Q: An aspartate sits where one of the target's strands gives way to a polar loop, across from a largely hydrophobic helix face. This site belongs to a RimI-like acetylase from Bacteroidota, and the binder is a nanobody, numbered sequentially.

Target: MNIRKATPDDIIPLSVLFDAYRVFYKKKSDPEAAQNFLKERITQNDSEILVCETAEGILVGFTQLYPLFSSRRMQKLWLLNDLFVDQEYRGQGLSIQLIDRAKQLVGDTNACGMYLETEKSNFIGNALYPRAGFTHNANSNFYEWNASNY

Starting nanobody: QVQLVESGGGLVQAGGSLRLSCAASGRTFRFAAMGWFRQAPGKEREFVAAILSRSGKTYYADSVKGRFTISRDNAKNTVYLQMNSLKPEDTAVYYCAASFVSEFPDEESLYTYWGQGTQVTVSS

The two are predicted to dock like this:
């Protein structure tokens, strides 16, 4: 299993994997929109995408990180926004391997860390992230304002 | 470039059987799933069956369960659809398709490559 940075040559299979991830979270399948979205992220260099590739060249997992900054620490920070492993490859520690590779990105960019959010009902993720070394932050509130209500 | 070619279609009487084949060519197989869809005249294309590349797990539309069997031969890069107890309602163009994901094997939009289709006609 090879964990590596995504390249433009990955866009087609990666977009299908990304769209399946969206459908997993109850969004309507739209592979063309998924492809355009990922193409923009890669060409604009406004995210980092790590992929999990089999020896046969099949992409079976990915994580996408968005760059952020901590103003209080005056340092770069990464948001681990997406994490997905194909159902045929779950239970093999691939999510941990993707997170470990993301930790290398934190080190390589001299960032101070990474954070994520997940729903309380995400029992799999909430079990995974402490094993991966994340600490639950109970001291902060999360607030949203949605433009679609406007 | 990946190319999928179906064969084995034709005319058959109700109650009969046909075996469809889908040969994949090009670079080494890199698909997580392969499946069959069909489209009858005037209807939307619908899912028939799928097989996952790693586990060999199979999925079927309710309308074909117990009558159709999907299988694969990795040595020949070929997937098969054995269709038994055929009914006039099974008349359609049958398409082979391949996906980069094993998730949601009945979701047509997640299949990237498609064959040209093969006609199956079931007469009464």
């Amino acid at each position: 299993m090879n964990i590596r940075k995504a390249t433009p040559d990955d866009i087609i299979p990666l977009s299908v994997l990304f769209d399946a991830y969206r459908v997993f979270y109850k969004k309507k399948s739209d592979p063309e929109a998924a492809q355009n979205f990922l193409k923009e992220r890669i060409t604009q260099n406004d995210s980092e995408i790590l992929v999990c590739e089999t020896a046969e060249g099949i992409l079976v997992g990915f994580t996408q990180l968005y760059p952020l900054f901590s103003s209080r620490r005056m340092q770069k920070l990464w948001l681990l926004n997406d994490l997905f492993v194909d159902q045929e490859y779950r239970g093999q520690g691939l999510s941990i391997q993707l997170i470990d590779r993301a930790k290398q990105l934190v080190g390589d960019t001299n960032a101070c860390g990474m954070y994520l959010e997940t729903e309380k009902s995400n029992f799999i993720g909430n079990a995974l992230y402490p094993r991966a070394g994340f600490t639950h932050n109970a001291n902060s509130n999360f607030y949203e304002w949605n433009a679609s209500n406007y | 470039q990946v190319q999928l070619v179906e064969s084995g279609g034709g005319l058959v009487q109700a109650g009969g059987s046909l075996r469809l084949s889908c040969a994949a060519s090009g670079r080494t197989f890199r698909f997580a799933a392969m499946g069959w869809f069909r489209q009858a005249p005037g209807k939307e294309r619908e899912f028939v069956a799928a097989i996952l590349s790693r586990s060999g797990k199979t999925y079927y539309a309710d309308s074909v369960k117990g009558r159709f069997t999907i299988s694969r031969d990795n040595a020949k890069n070929t997937v098969y659809l054995q269709m038994n107890s055929l009914k006039p309602e099974d008349t359609a163009v049958y398409y082979c398709a391949a996906s980069f994901v094993s998730e949601f094997p009945d979701e047509e939009s997640l299949y990237t490559y498609w064959g040209q289709g093969t006609q199956v006609t079931v007469s009464s």

How does it sit?

A: Its CDR3 spans the target's helix face, I12 to F24, and the loop beginning at that aspartate, D86, while CDR2 meets target E88. Every structure here is computed, as is every verdict on whether binding rises, falls or holds.

Q: Could V101→F, in CDR3, weaken the interaction?

A: Yes, it likely weakens it greatly. Valine nestles against target V16, L17 and A20, whereas the variant has no reliable pose. The ring is probably too large for that space, and the starting design remains the running best.

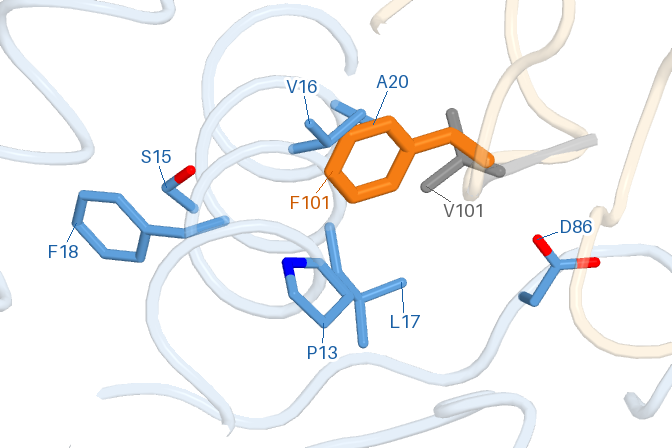
V101→F overlaid on the earlier pose near target V16, L17 and A20, with the old side chain gray, the new orange and target residues blue. In every panel, a dashed line is a polar contact in that particular model; a bond that most other predictions lack is treated as absent in the text.

Q: Is binding diminished in the CDR3 variant T112→E?

A: Yes, sharply, by prediction. Threonine only grazes target I12 and V16, yet glutamate leaves the pose uncertain. A charge may be unwelcome beside these hydrophobic residues.

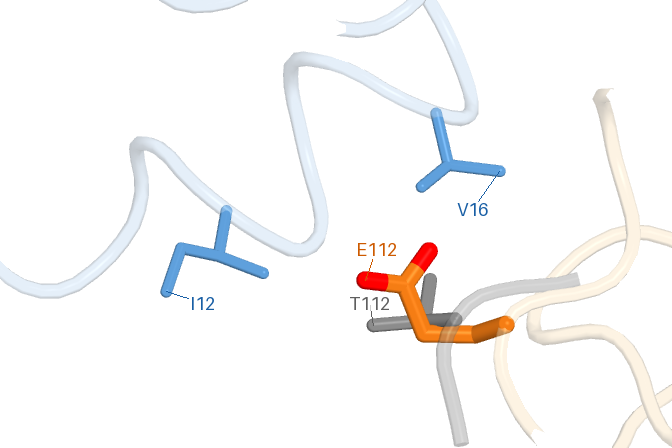
T112→E beside target I12 and V16.

Q: Is F104→Y, in CDR3, beneficial, detrimental or neutral?

A: Neutral, as modelled. Either ring rests on target V23 and F24. The hydroxyl adds a hydrogen bond to F24's backbone while binder R54 loses one to target Q92, and phenylalanine stays.

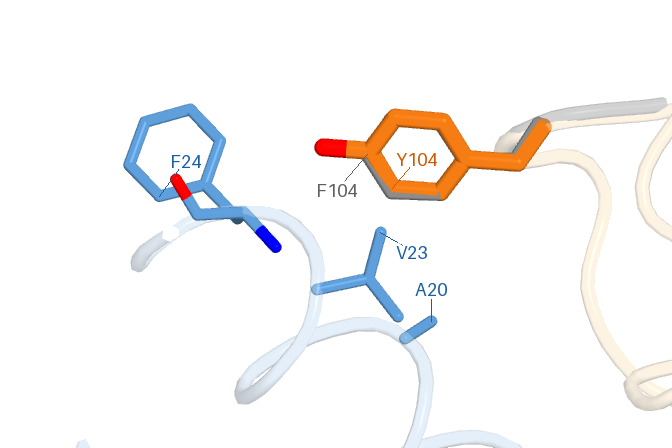
F104→Y with target A20, V23 and F24.

Q: Could F29→S in CDR1 with E103→Q in CDR3 weaken the interaction?

A: Unlikely; the pair should strengthen it, and becomes the running best. Binder residue 29 goes from no steady contact to brushing target I58. Glutamate 103 forms a salt bridge with target R90 but lies close to the negative D86. Glutamine gives up the bridge, settles against D86 and hydrogen-bonds to the backbone of V85 as well as Q87. Relieved repulsion is a plausible cause, though neither change is tested alone.

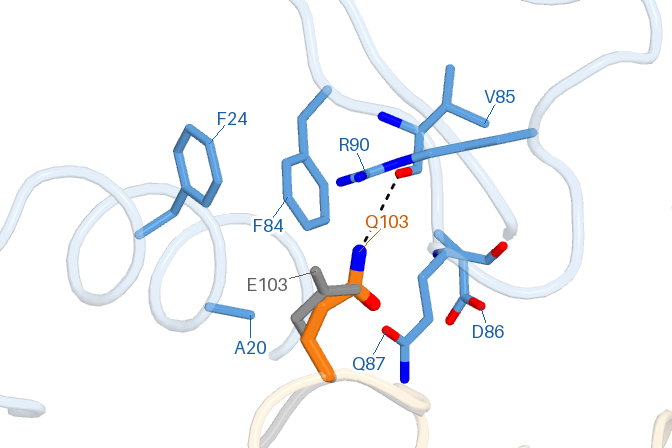
E103→Q among target V85, D86, Q87 and R90.

Q: Is binding diminished with S102→R and L110→Y, both in CDR3?

A: Yes, it is predicted to fall steeply. Arginine makes salt bridges with target D86 and E88, but the backbone hydrogen bonds from serine 102 to D86 and Q87 vanish, and CDR2 loses several contacts with E88. Tyrosine hydrogen-bonds to target D19, which leucine simply lies against. Either change could be responsible.

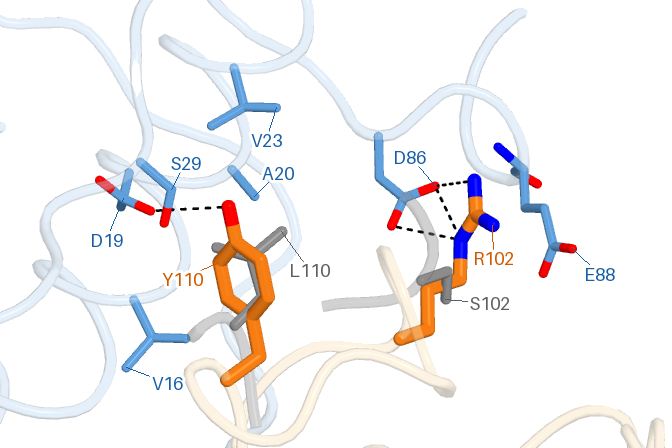
S102→R and L110→Y with target D19, A20, D86 and E88.

Q: Which label fits E107→L, in CDR3: beneficial, detrimental or neutral?

A: Beneficial, by prediction. Glutamate lies against target S29, whereas leucine meets V23, which binder F104 also touches. Covering more of this hydrophobic patch probably explains the gain, and the change joins the running best.

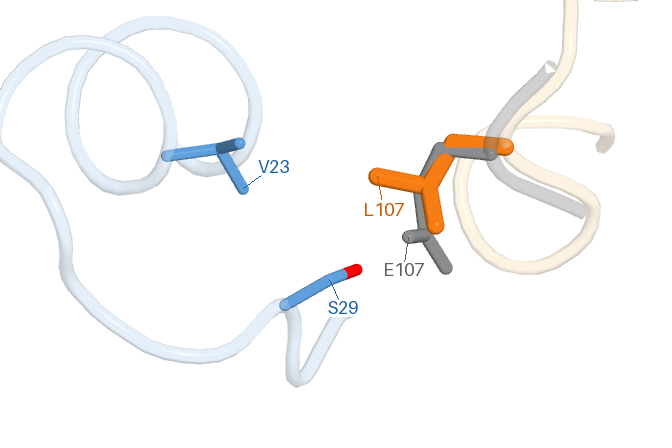
E107→L near target V23 and S29.

Q: Could L110→F weaken the interaction?

A: Yes, it likely does. Leucine covers target V16, D19 and A20. The ring leaves V16 and reaches V23 and S29, while binder L107 loses V23, suggesting that the two compete for room. Leucine stays.

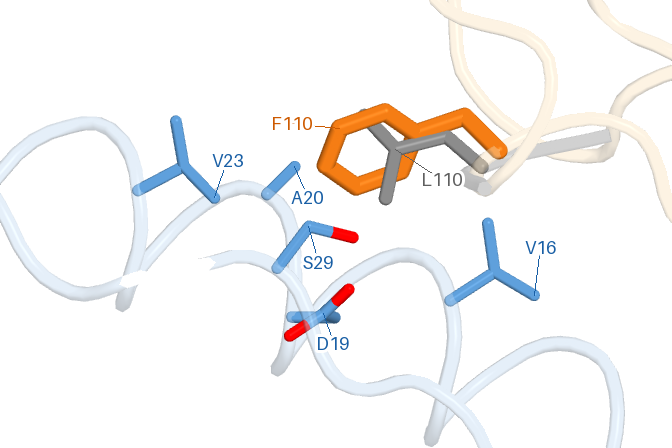
L110→F with target V16, D19, A20, V23 and S29.

Q: Is binding diminished in the CDR3 variant F100→Y?

A: No, it is expected to hold, without improving on the running best. Both rings cover target I12, P13 and V16, and the hydroxyl finds no hydrogen-bond partner on the target.

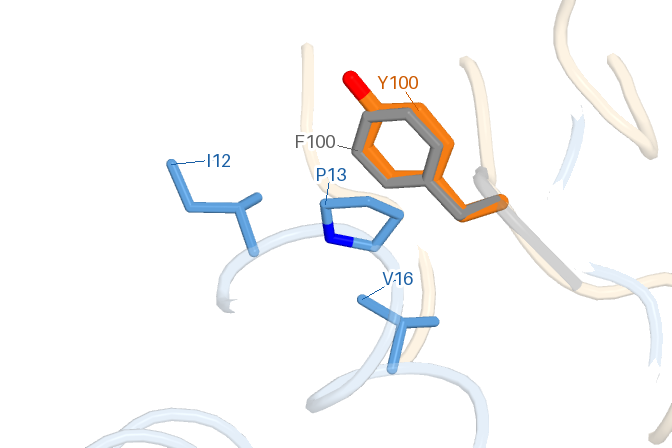
F100→Y against target I12, P13 and V16.

Q: How would you label L110→H?

A: Neutral, as computed, so leucine stays. Histidine keeps contact with target V16, D19 and A20 and adds a hydrogen bond to D19. Smaller and more polar than phenylalanine, it seems to suit this border between hydrophobic and acidic residues, and binder L107 remains on V23.

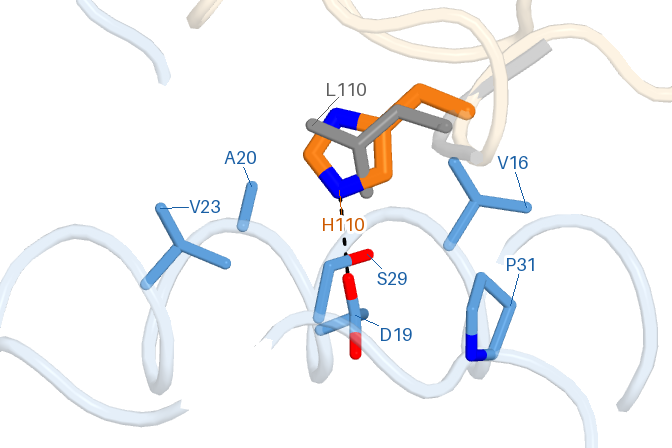
L110→H near target V16, D19 and A20.

Q: Could S102→L with L110→M weaken the interaction?

A: Yes, it should weaken it severely. Leucine 102 touches target D86, E88 and Y89 but makes none of serine's hydrogen bonds, CDR2 loosens from E88, and methionine 110 misses V16. The echo of the arginine variant points toward position 102, though both trials also alter 110.

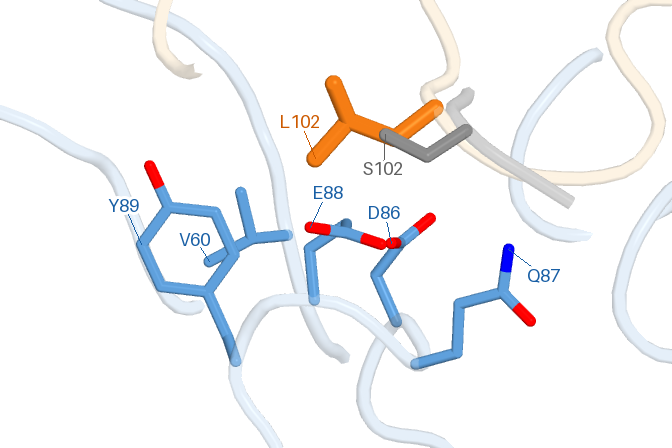
S102→L beside target D86, Q87, E88 and Y89.

Q: Is binding diminished in the F104→I variant?

A: Yes, diminished, according to the prediction. Phenylalanine spans target A20, V23 and F24, while isoleucine reaches only V23. Since tyrosine is tolerated, a broad aromatic ring seems to be what matters.

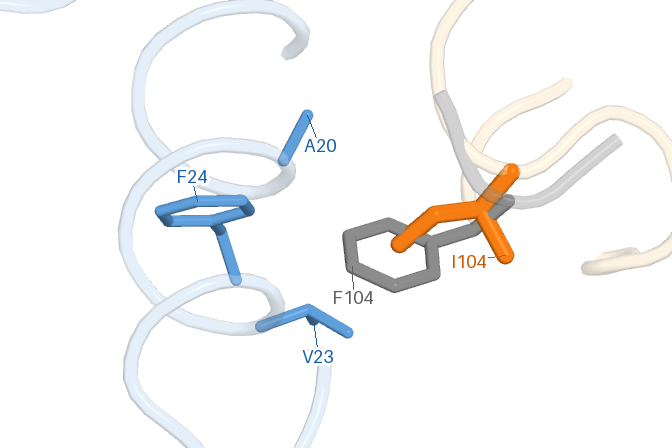
F104→I with target A20, V23 and F24.

Q: Which label suits R54→S in CDR2 with S102→H?

A: Neutral, as modelled, and neither is kept. Serine 54 hydrogen-bonds to target E88 and touches Y89, much as arginine does. Histidine preserves the backbone bonds to D86 and Q87 and the additional bond to D86. Position 102 can therefore take a larger residue, apparently if that network survives.

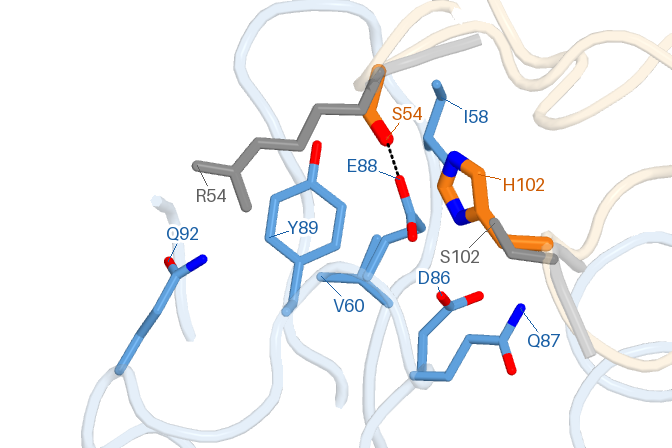
R54→S and S102→H along target D86, Q87, E88 and Y89.

Q: Could Y59→H, in CDR2, weaken the interaction?

A: Unlikely; it should stay similar, leaving the running best unchanged. Tyrosine only skims target Q87 and histidine makes no steady contact, so there seems little to lose.

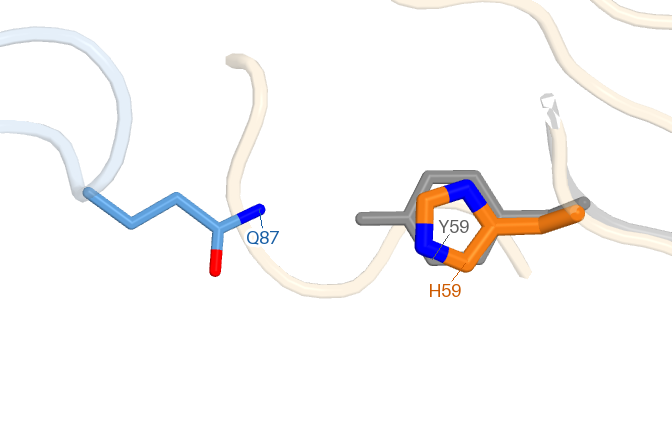
Y59→H near target Q87.

Q: Is binding diminished in the Q103→Y variant?

A: No, it is predicted to be undiminished, though no better. Tyrosine gives up the backbone bonds to target V85 and Q87, but reaches F24 and hydrogen-bonds to R90. The exchange looks even, and glutamine stays.

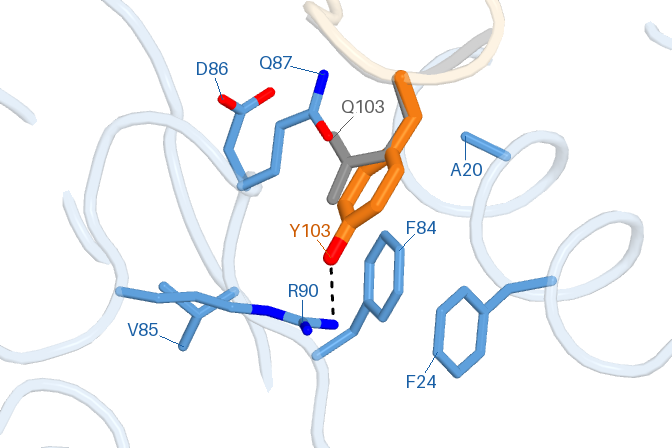
Q103→Y among target F24, F84, D86, Q87 and R90.

Q: Choose a label for R30→S in CDR1 with L52→F in CDR2.

A: Neutral, by prediction, and the pair is not kept. Arginine grazes target P13 and E56 to I58, while serine rests on I58. Either residue at 52 leans on target E88, so the ring brings no new partner.

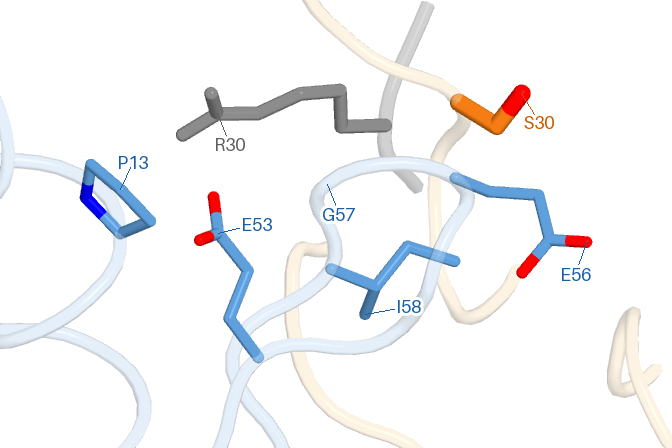
R30→S near target P13, E56, G57 and I58.

Q: Could R54→K weaken the interaction?

A: Unlikely; it should remain about level, and arginine stays. Lysine still lies along target E88 and Y89 without the hydrogen bond to E88's backbone, which suggests that bond is dispensable.

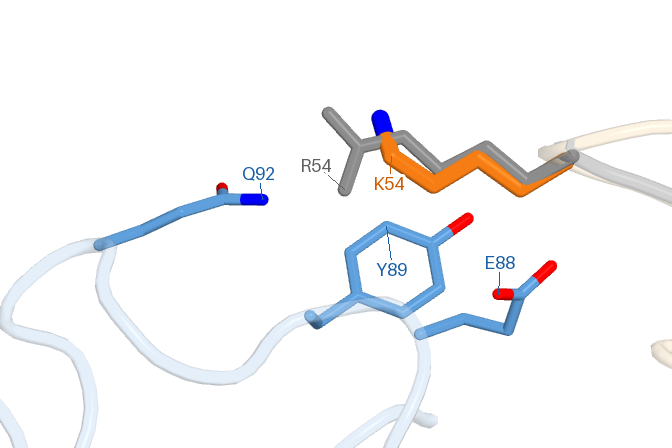
R54→K beside target E88, Y89 and Q92.

Q: Is binding diminished with Q103→M and F104→Y?

A: No, it is computed to be much the same, so neither carries forward. Methionine loses glutamine's hydrogen bonds but adds contact with target F24, and tyrosine again bonds to F24's backbone. Binder S102 loses its backbone bond to Q87 but keeps those to D86.

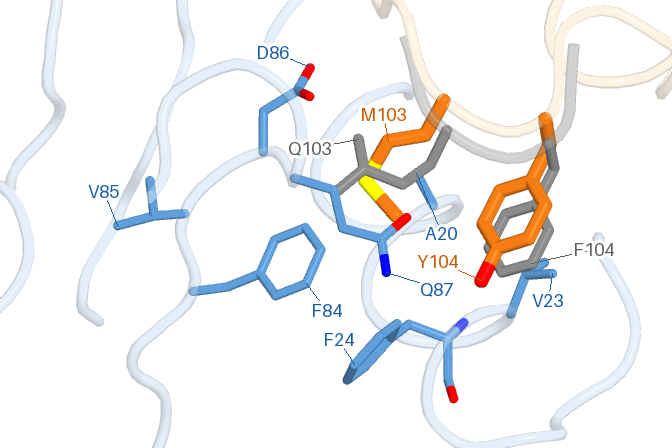
Q103→M and F104→Y with target V23, F24, F84, D86 and Q87.

Q: What label does R30→S earn alone?

A: Neutral, as predicted. Arginine's light contacts shrink to serine's equally light ones with target E56 and I58. This edge of the site appears to contribute little.

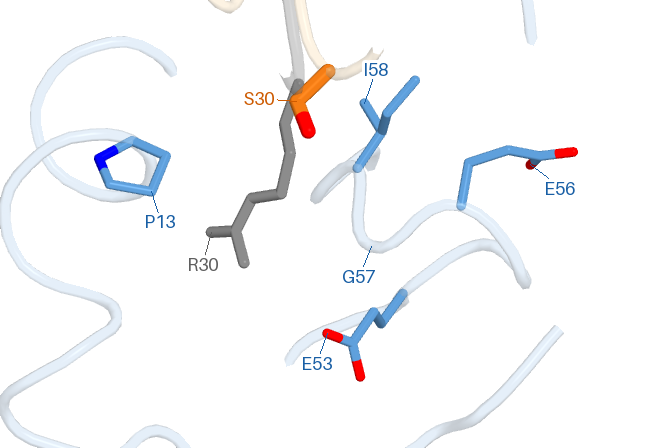
R30→S with target E56, G57 and I58.

Q: Which design comes out best overall?

A: The one carrying F29→S, E103→Q and E107→L. It has a confidently modelled interface and is predicted to bind far better than the start.

Final nanobody: QVQLVESGGGLVQAGGSLRLSCAASGRTSRFAAMGWFRQAPGKEREFVAAILSRSGKTYYADSVKGRFTISRDNAKNTVYLQMNSLKPEDTAVYYCAASFVSQFPDLESLYTYWGQGTQVTVSS

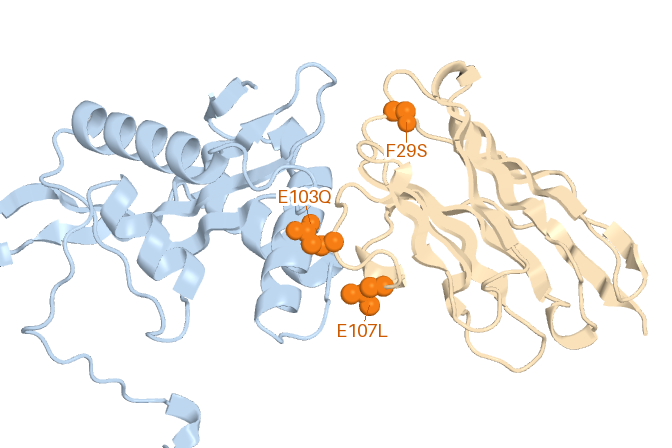
The final complex, with the target pale blue, the binder pale orange and side chains that differ from the start as orange spheres.

Q: What does this target want from a binder?

A: The predictions favor a CDR3 that covers the hydrophobic helix face and hydrogen-bonds to the D86 loop. On the helix side, that means an aromatic ring at binder positions 100 and 104, a compact valine at 101, leucine at 107, and leucine or histidine at 110.

On the loop side, they favor serine or histidine at 102 with its bonds to target D86 intact, and an uncharged residue at 103, where glutamine, tyrosine and methionine fare alike. CDR2 supports this at target E88, with latitude at binder positions 52 and 54.

They disfavor phenylalanine at 101 or 110, isoleucine at 104, glutamate at 107 or 112, and, less certainly, glutamate at 103 and arginine or leucine at 102. Although the loop is acidic, the predictions appear to value its backbone hydrogen bonds above added salt bridges.